# Nanobody variants against a Bacteroidota plasmid stabilization protein

A lone tryptophan sits on a strand of this plasmid stabilization protein from Bacteroidota, beside helices rich in charged side chains. This review follows a ranked series of nanobody (VHH) variants against that surface. Every structure and every effect on binding described here is computed, and none is measured.

Target sequence: MVKKKLPEIRWAQSAETSLRKAYQHIKETSVVNAENVKKTIIGMIDKLPENPQRYAVDKFKRNNPGNYRAFEKYNYRIAYKHTDKEIHILRIRHVRQEPLEY

Starting nanobody: EVQLVESGGGVVQPGGSLRLSCAASGFTISDHVMYWYRQAAGIERELIARIWLEGITNYVDSVKGRFTISRDNSENTMYLQMNSLRAEDTGLYYCAARRLSFTVDLNRRYWGQGTLVTVSS

This is the structural model for those sequences.
Amino acid sequence: MVKKKLPEIRWAQSAETSLRKAYQHIKETSVVNAENVKKTIIGMIDKLPENPQRYAVDKFKRNNPGNYRAFEKYNYRIAYKHTDKEIHILRIRHVRQEPLEY
Amino acid sequence: EVQLVESGGGVVQPGGSLRLSCAASGFTISDHVMYWYRQAAGIERELIARIWLEGITNYVDSVKGRFTISRDNSENTMYLQMNSLRAEDTGLYYCAARRLSFTVDLNRRYWGQGTLVTVSS
């Protein structure tokens, strides 16, 4: 059986901005922790192409057809959409930040 | 100024081996995720292998067990060892790099020009 391509990772600008803001906020008190948070979250994202279905279907995505998923790390929720060609990083938010649904 | 240059492509028979190199200039690869892509005629460029800064690797299933990506930060060079080559491996092979920095767009890749691999009887 022919295996799927390794999907490309693409970042929504808003998700990139949110991670950058989280990084800068943490850096105000600890550069080491900010780097660890950045490295770990980006590393988890970069592993998604190996198994895009690794994490649960995103309960906050309205009318989710089954390919919107999310994981949480360091009190941030990372939402993504997966297709055969790409992993689209849609949203990174602090778990207490509204709105929850999208 | 920033440049990635692939080398090592060529013509090889099925079952043969090639080693591709991707030499970087104008930046150091030590803070970059490095990638190999290939493009067959009439087909979209596909990601086939990735290597992280700390050496963790990922492969598309069609090359797993046959191809090995590696990096040598001291030589500022990434490699792709290709064994057990097949006709379907024919194509133009590109290296790419992505810096882990929030001062640049996380989608941005720096690309090489490509090196041609032809697997034929």

Residues are numbered sequentially along each chain, not by an antibody scheme. Each round mutates the template, meaning the best design so far, and is judged against it.

## CDR2 and the base of CDR3

Round 1 makes T57Y in CDR2. The starting nanobody cannot be placed reliably on the target, so T57 has no assignable contacts. Predicted engagement improves, and the variant becomes the template. Y57 only grazes target E50, which does little to explain the gain.

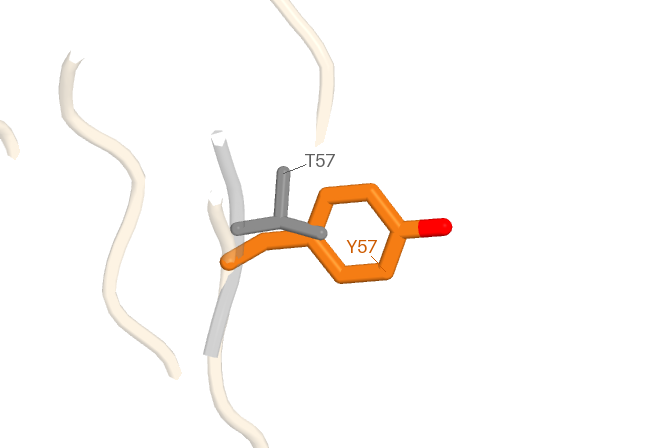
T57Y, with the old side chain gray and the new one orange; target residues, blue in these close-ups, are here too distant to be drawn. Each close-up shows one of several predicted models, with close polar atoms joined by dashes; some don't hold up in repeat predictions, and the text doesn't count them.

Round 2 combines W52G in CDR2 with R98Q in CDR3. W52 rests against target G43 and D46, and R98 forms a salt bridge with that same aspartate. Engagement likely intensifies greatly, and both mutations are carried forward. G52 just brushes target D46 and Q98 just brushes target W11, while binder N58 loses its hydrogen bond to target E50. Removing bulk may let the nanobody settle better against the helix, but neither mutation can be credited alone.

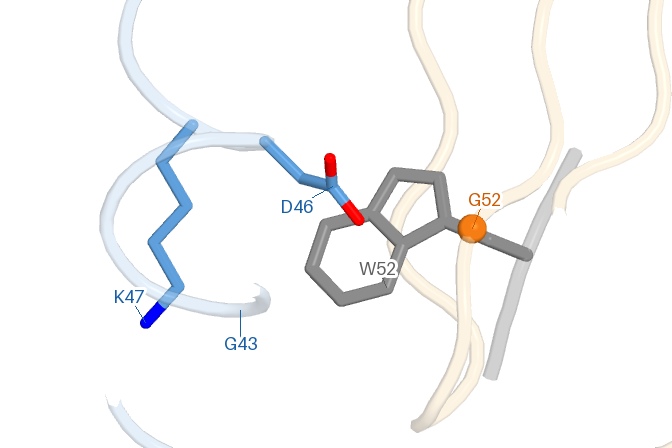
W52G beside target G43, D46 and K47.

## The middle of CDR3

Round 3 makes V104A, at a valine in marginal contact with target E16. The mutation has essentially no predicted effect on binding, and the template stays. A104 is just as peripheral to that glutamate, suggesting that the valine's methyl groups contribute little.

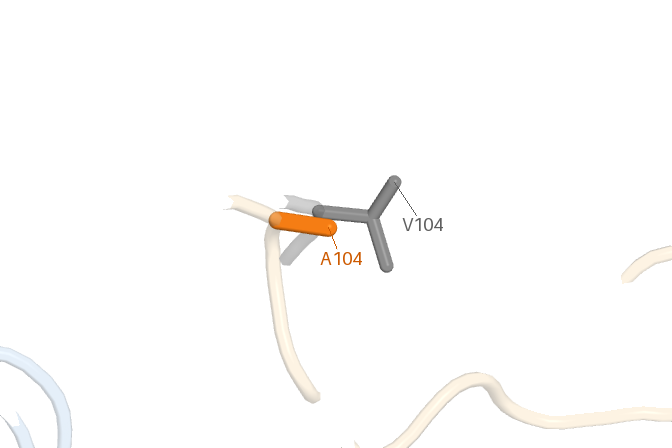
V104A, with no target residue near enough to be drawn.

## Around target D46 and E16

Round 4 pairs R50S with N58Q in CDR2. R50 hydrogen bonds to the backbone of target P7 and leans on target P49, while N58 lies against target L6. The pair is likely very detrimental to binding and is dropped. S50 keeps no stable contact. Q58 hydrogen bonds to the target backbone at D46 and E50 and lies against P49 and E50, and binder V33 takes over from I56 against target D46. These gains may fail to repay the loss of arginine's reach, though the mutations are not separated.

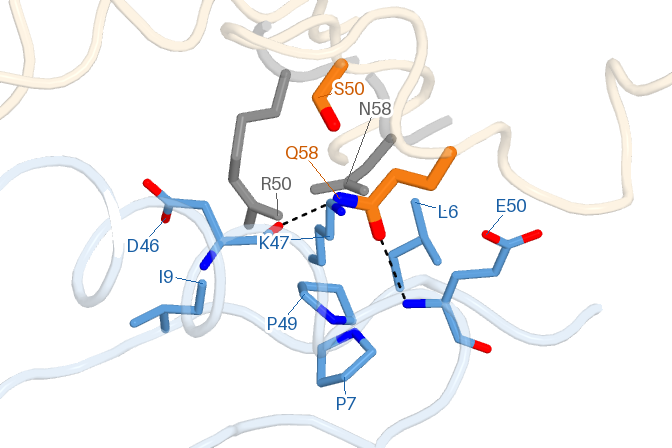
R50S and N58Q among target L6, P7, D46, P49 and E50.

Round 5 tries V33N in CDR1 with N58M. V33 lightly contacts target D46, and N58 rests on target L6. Predicted engagement is comparable to that of the template, which is retained. N33 hydrogen bonds to target D46, M58 spreads across target L6, K47, P49 and E50, and binder E54 gains a salt bridge with target K39. Binder I56 loses its packing against target D46. That loss, or the cost of stripping water from polar groups, may cancel the additions.

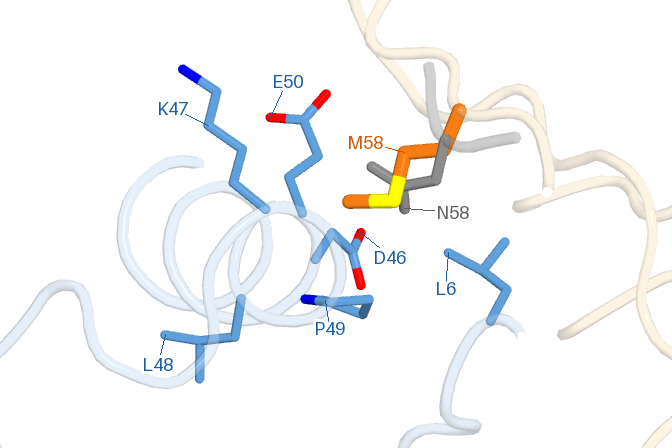
N58M with target L6 and the stretch from D46 to E50.

Round 6 makes L53T in CDR2 and D105S in CDR3. L53 skims target K39 and D46, and D105 holds its negative charge close to target E16. The pair is predicted to improve binding and enters the template. S105 hydrogen bonds to target E16, T53 grazes target K39, and binder Y57 replaces I56 against target D46 and K47. Exchanging repulsion for a hydrogen bond is a plausible cause, although L53T may contribute.

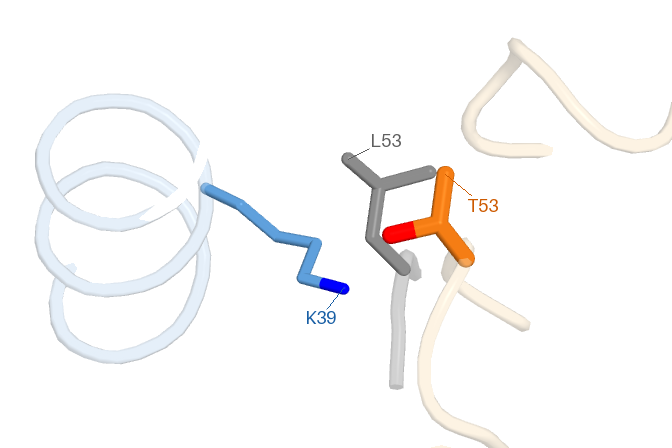
L53T next to target K39.

## The strand from target E8 to W11

Round 7 makes N107G in CDR3. N107 lies against target R10 and W11 and hydrogen bonds to the tryptophan's backbone. Engagement likely strengthens, and the mutation is kept. G107 has no lasting target contact, and the pose shifts. Binder E54 meets target I42, I56 takes target D46 and K47 back from Y57, and N58 stops packing against target E50. Glycine's small size and flexible backbone may permit a better overall fit at the expense of local contacts.

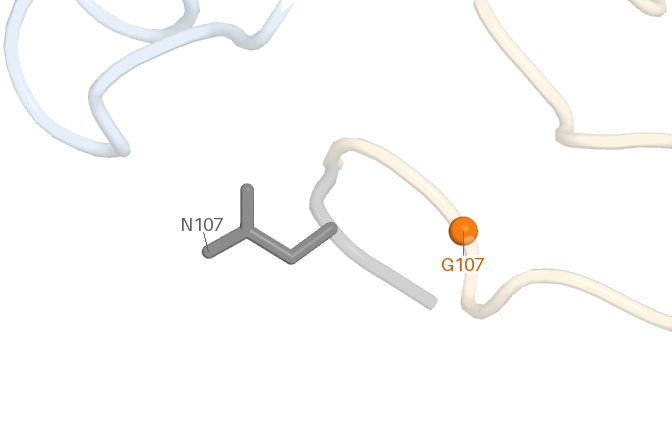
N107G, with the old binder laid onto the new pose and no target residue close enough to draw.

Round 8 combines R50Y with R109K in CDR3. In the shifted pose, R50 rests on target I9 and forms a salt bridge with target D46, while R109 pairs with target E8. The combination is likely highly detrimental to binding and is set aside. No reliable pose emerges. Tyrosine cannot supply the positive charge, and lysine offers less reach than arginine, so either salt bridge could be at stake.

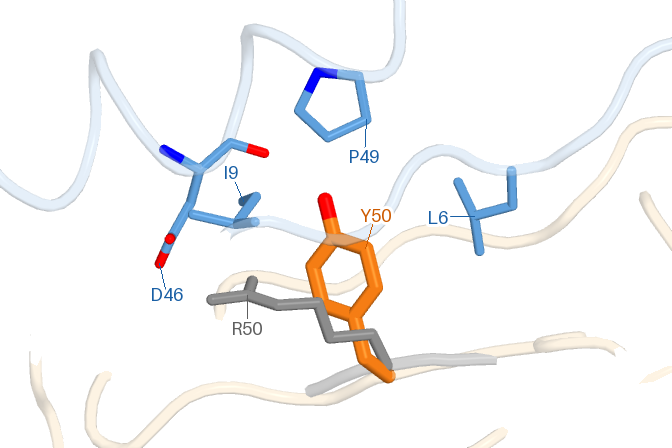
R50Y laid onto the template's pose, near target L6, I9, D46 and P49.

## CDR2 along the helix from target K39 to D46

Round 9 makes R50K and E54D. R50 spans target I9 and D46, and E54 lies against target K39 and I42. Predicted engagement is sharply reduced, so the template stands. The variant cannot be placed with confidence. Both mutations preserve charge but shorten the side chain, which suggests that length or shape matters at one or both positions.

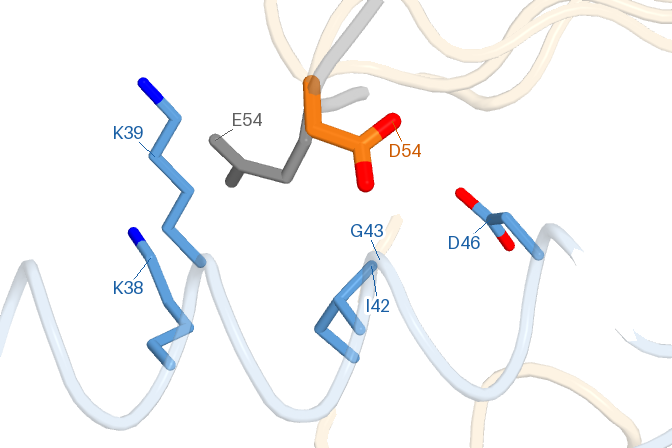
E54D laid onto the template's pose, with target K38, K39, I42, G43 and D46.

## CDR3 between target W11 and the helices

Round 10 pairs E54D with F102D in CDR3. E54 contacts target K39 and I42. F102 nestles among target W11, L19, R20, K38 and I42, with a backbone hydrogen bond to target Q24. Engagement likely fades severely, and neither mutation is kept. There is no dependable pose to inspect. A small charged group probably suits this pocket poorly, since it is lined by hydrophobic residues and the long stems of arginine and lysine, but E54D may share the blame.

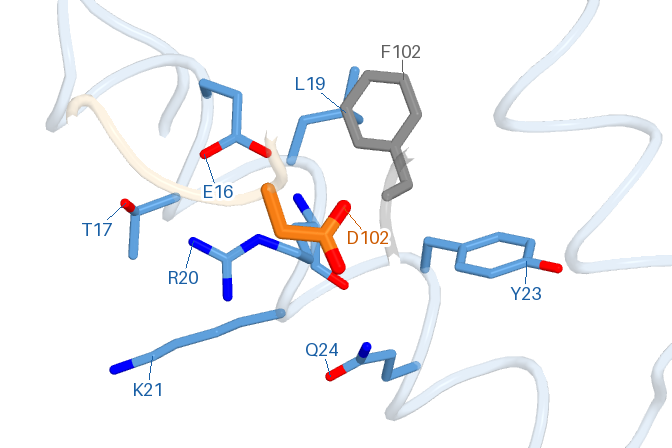
F102D laid onto the template's pose, near target E16, L19, R20, Y23 and Q24.

Round 11 makes L100I and F102L. L100 leans on target W11, and F102 occupies the adjoining pocket. The pair has no appreciable effect on predicted binding, and the template is unchanged. I100 still meets target W11. L102 keeps target L19, R20, K38 and the backbone bond to Q24, trading W11 and I42 for Y23, and binder S101 adds a backbone hydrogen bond to target K38. An aromatic ring appears dispensable here when a suitable hydrophobic side chain replaces it.

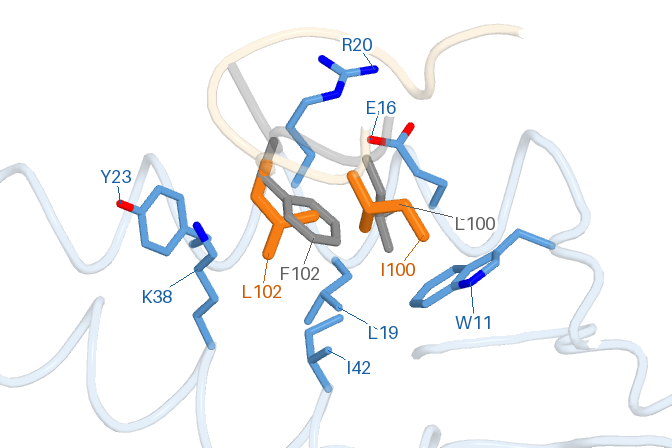
L100I and F102L among target W11, L19, R20, Y23, K38 and I42.

Round 12 combines F102E with L106I. F102 sits in the pocket beside target W11, and L106 rests against target E16. The mutations are likely very harmful to binding and are not adopted. The variant has no trustworthy pose. Burying a carboxylate is a plausible cost, though isoleucine's different branching could also disturb the loop.

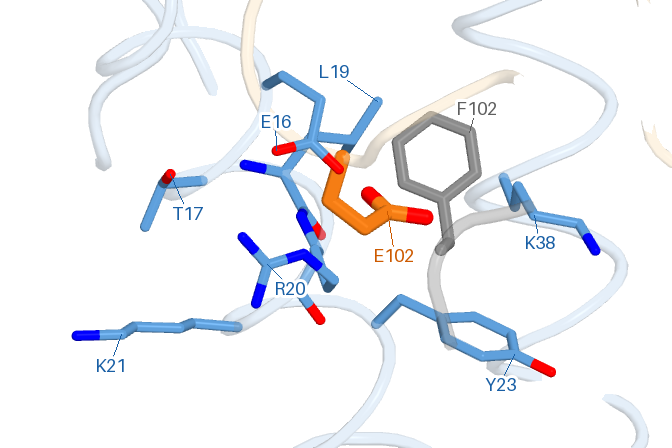
F102E laid onto the template's pose, near target E16, L19, R20, Y23 and K38.

Round 13 makes F102M and L106T, again replacing the pocket phenylalanine and the leucine against target E16. Computed engagement falls far below that of the template, which stays. No convincing placement results. Methionine is hydrophobic, so either that property alone is insufficient at binder position 102, or losing L106 is costly, or both.

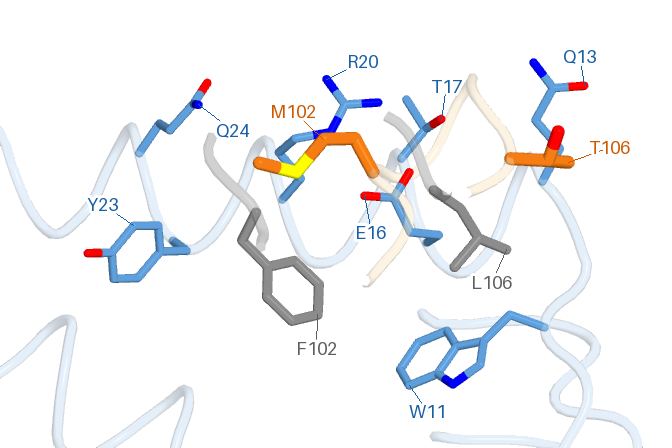
F102M and L106T laid onto the template's pose, with target W11, E16, R20, Y23 and Q24.

Round 14 makes V104T, where the valine only skirts target E16 and R20. Engagement likely remains steady, and the template keeps valine. T104 makes the same glancing contacts. Together with the alanine variant, this suggests a tolerant position at the rim of the interface.

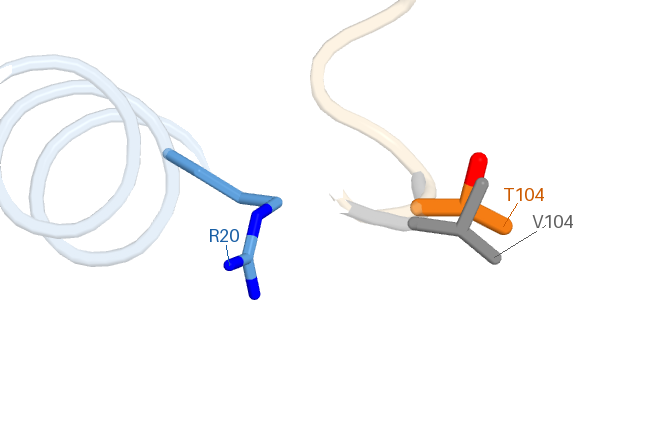
V104T beside target R20.

## CDR2 between target I9 and D46

Round 15 pairs R50K with N58Q. R50 contacts target I9 and forms the salt bridge with D46, while N58 lies against target L6 and P49 and hydrogen bonds to the backbone of D46. The pair is predicted to weaken binding greatly and is discarded. The variant's placement is uncertain. Both substitutions are conservative, so this patch seems to depend on precise side chain geometry.

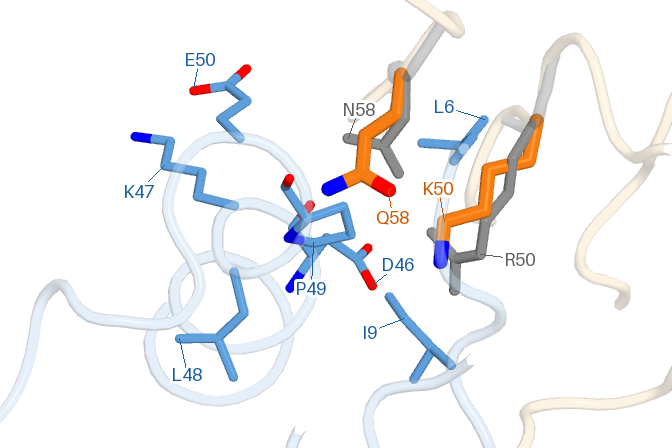
R50K and N58Q laid onto the template's pose, around target L6, I9, D46 and P49.

Round 16 makes R50H alone, replacing the arginine that links target I9 and D46. The mutation is likely strongly detrimental to binding, and arginine stays. Again no reliable pose forms. Histidine is shorter and mostly uncharged, so it probably cannot sustain those contacts. This isolates binder position 50 and fits the large predicted losses of the serine, tyrosine and lysine variants, without clearing their companion mutations.

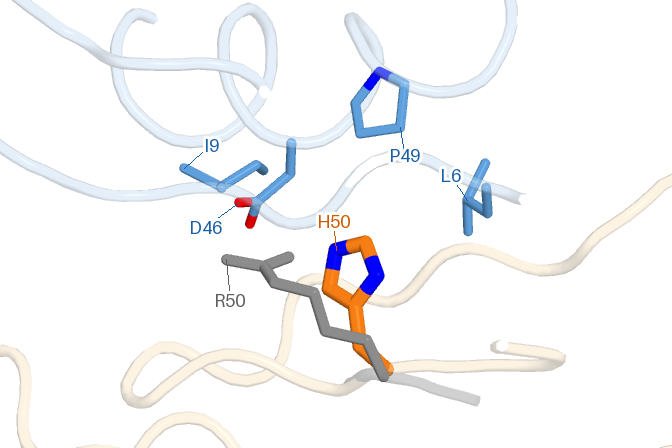
R50H laid onto the template's pose, with target L6, I9, D46 and P49.

## CDR3 against target E16

Round 17 makes L106E, at the leucine lying against target E16. Predicted engagement is greatly reduced, and the template is retained. E106 finds no stable target contact, and binder F102 loses its packing against target I42. Lost leucine packing probably unsettles the loop, with repulsion between the glutamates adding to the cost. The isoleucine and threonine variants fit a preference for leucine, but both also change F102.

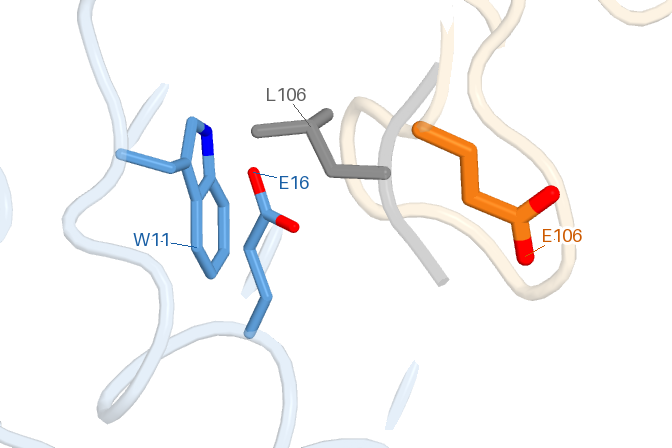
L106E near target W11 and E16.

## The whole interface

The best design is the template from round 7, carrying W52G, L53T, T57Y, R98Q, D105S and N107G. It ranks far above the start, and its interface is predicted with confidence.

Final nanobody: EVQLVESGGGVVQPGGSLRLSCAASGFTISDHVMYWYRQAAGIERELIARIGTEGIYNYVDSVKGRFTISRDNSENTMYLQMNSLRAEDTGLYYCAAQRLSFTVSLGRRYWGQGTLVTVSS

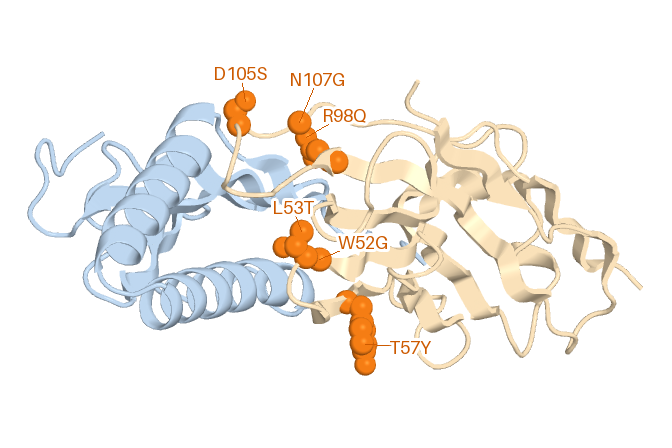
The final complex, with the target pale blue, the binder pale orange and side chains that differ from the start as orange spheres.

The predictions favor hydrophobic CDR3 side chains around target W11. Binder L100 lies on the tryptophan, F102 fills the pocket beside it, and L106 rests against target E16. Isoleucine at 100 with leucine at 102 is tolerated, as is alanine or threonine at 104.

In CDR2 they favor arginine at 50, reaching target I9 and D46. Binder E54 and I56 lie along the neighboring helix, and N58 links target L6, P49 and the D46 backbone. Binder R109 and framework Y37 make polar contacts with target E8, while framework L47 and V60 cover target L6, although none of these supporting residues is tested alone.

The favored design also has glycine at 52 and 107 and a neutral hydrogen bonding residue at 105, with only N107G isolated as a gain. The predictions argue against replacing R50, even with lysine, and against putting acidic side chains near target E16 or in the pocket beside target W11.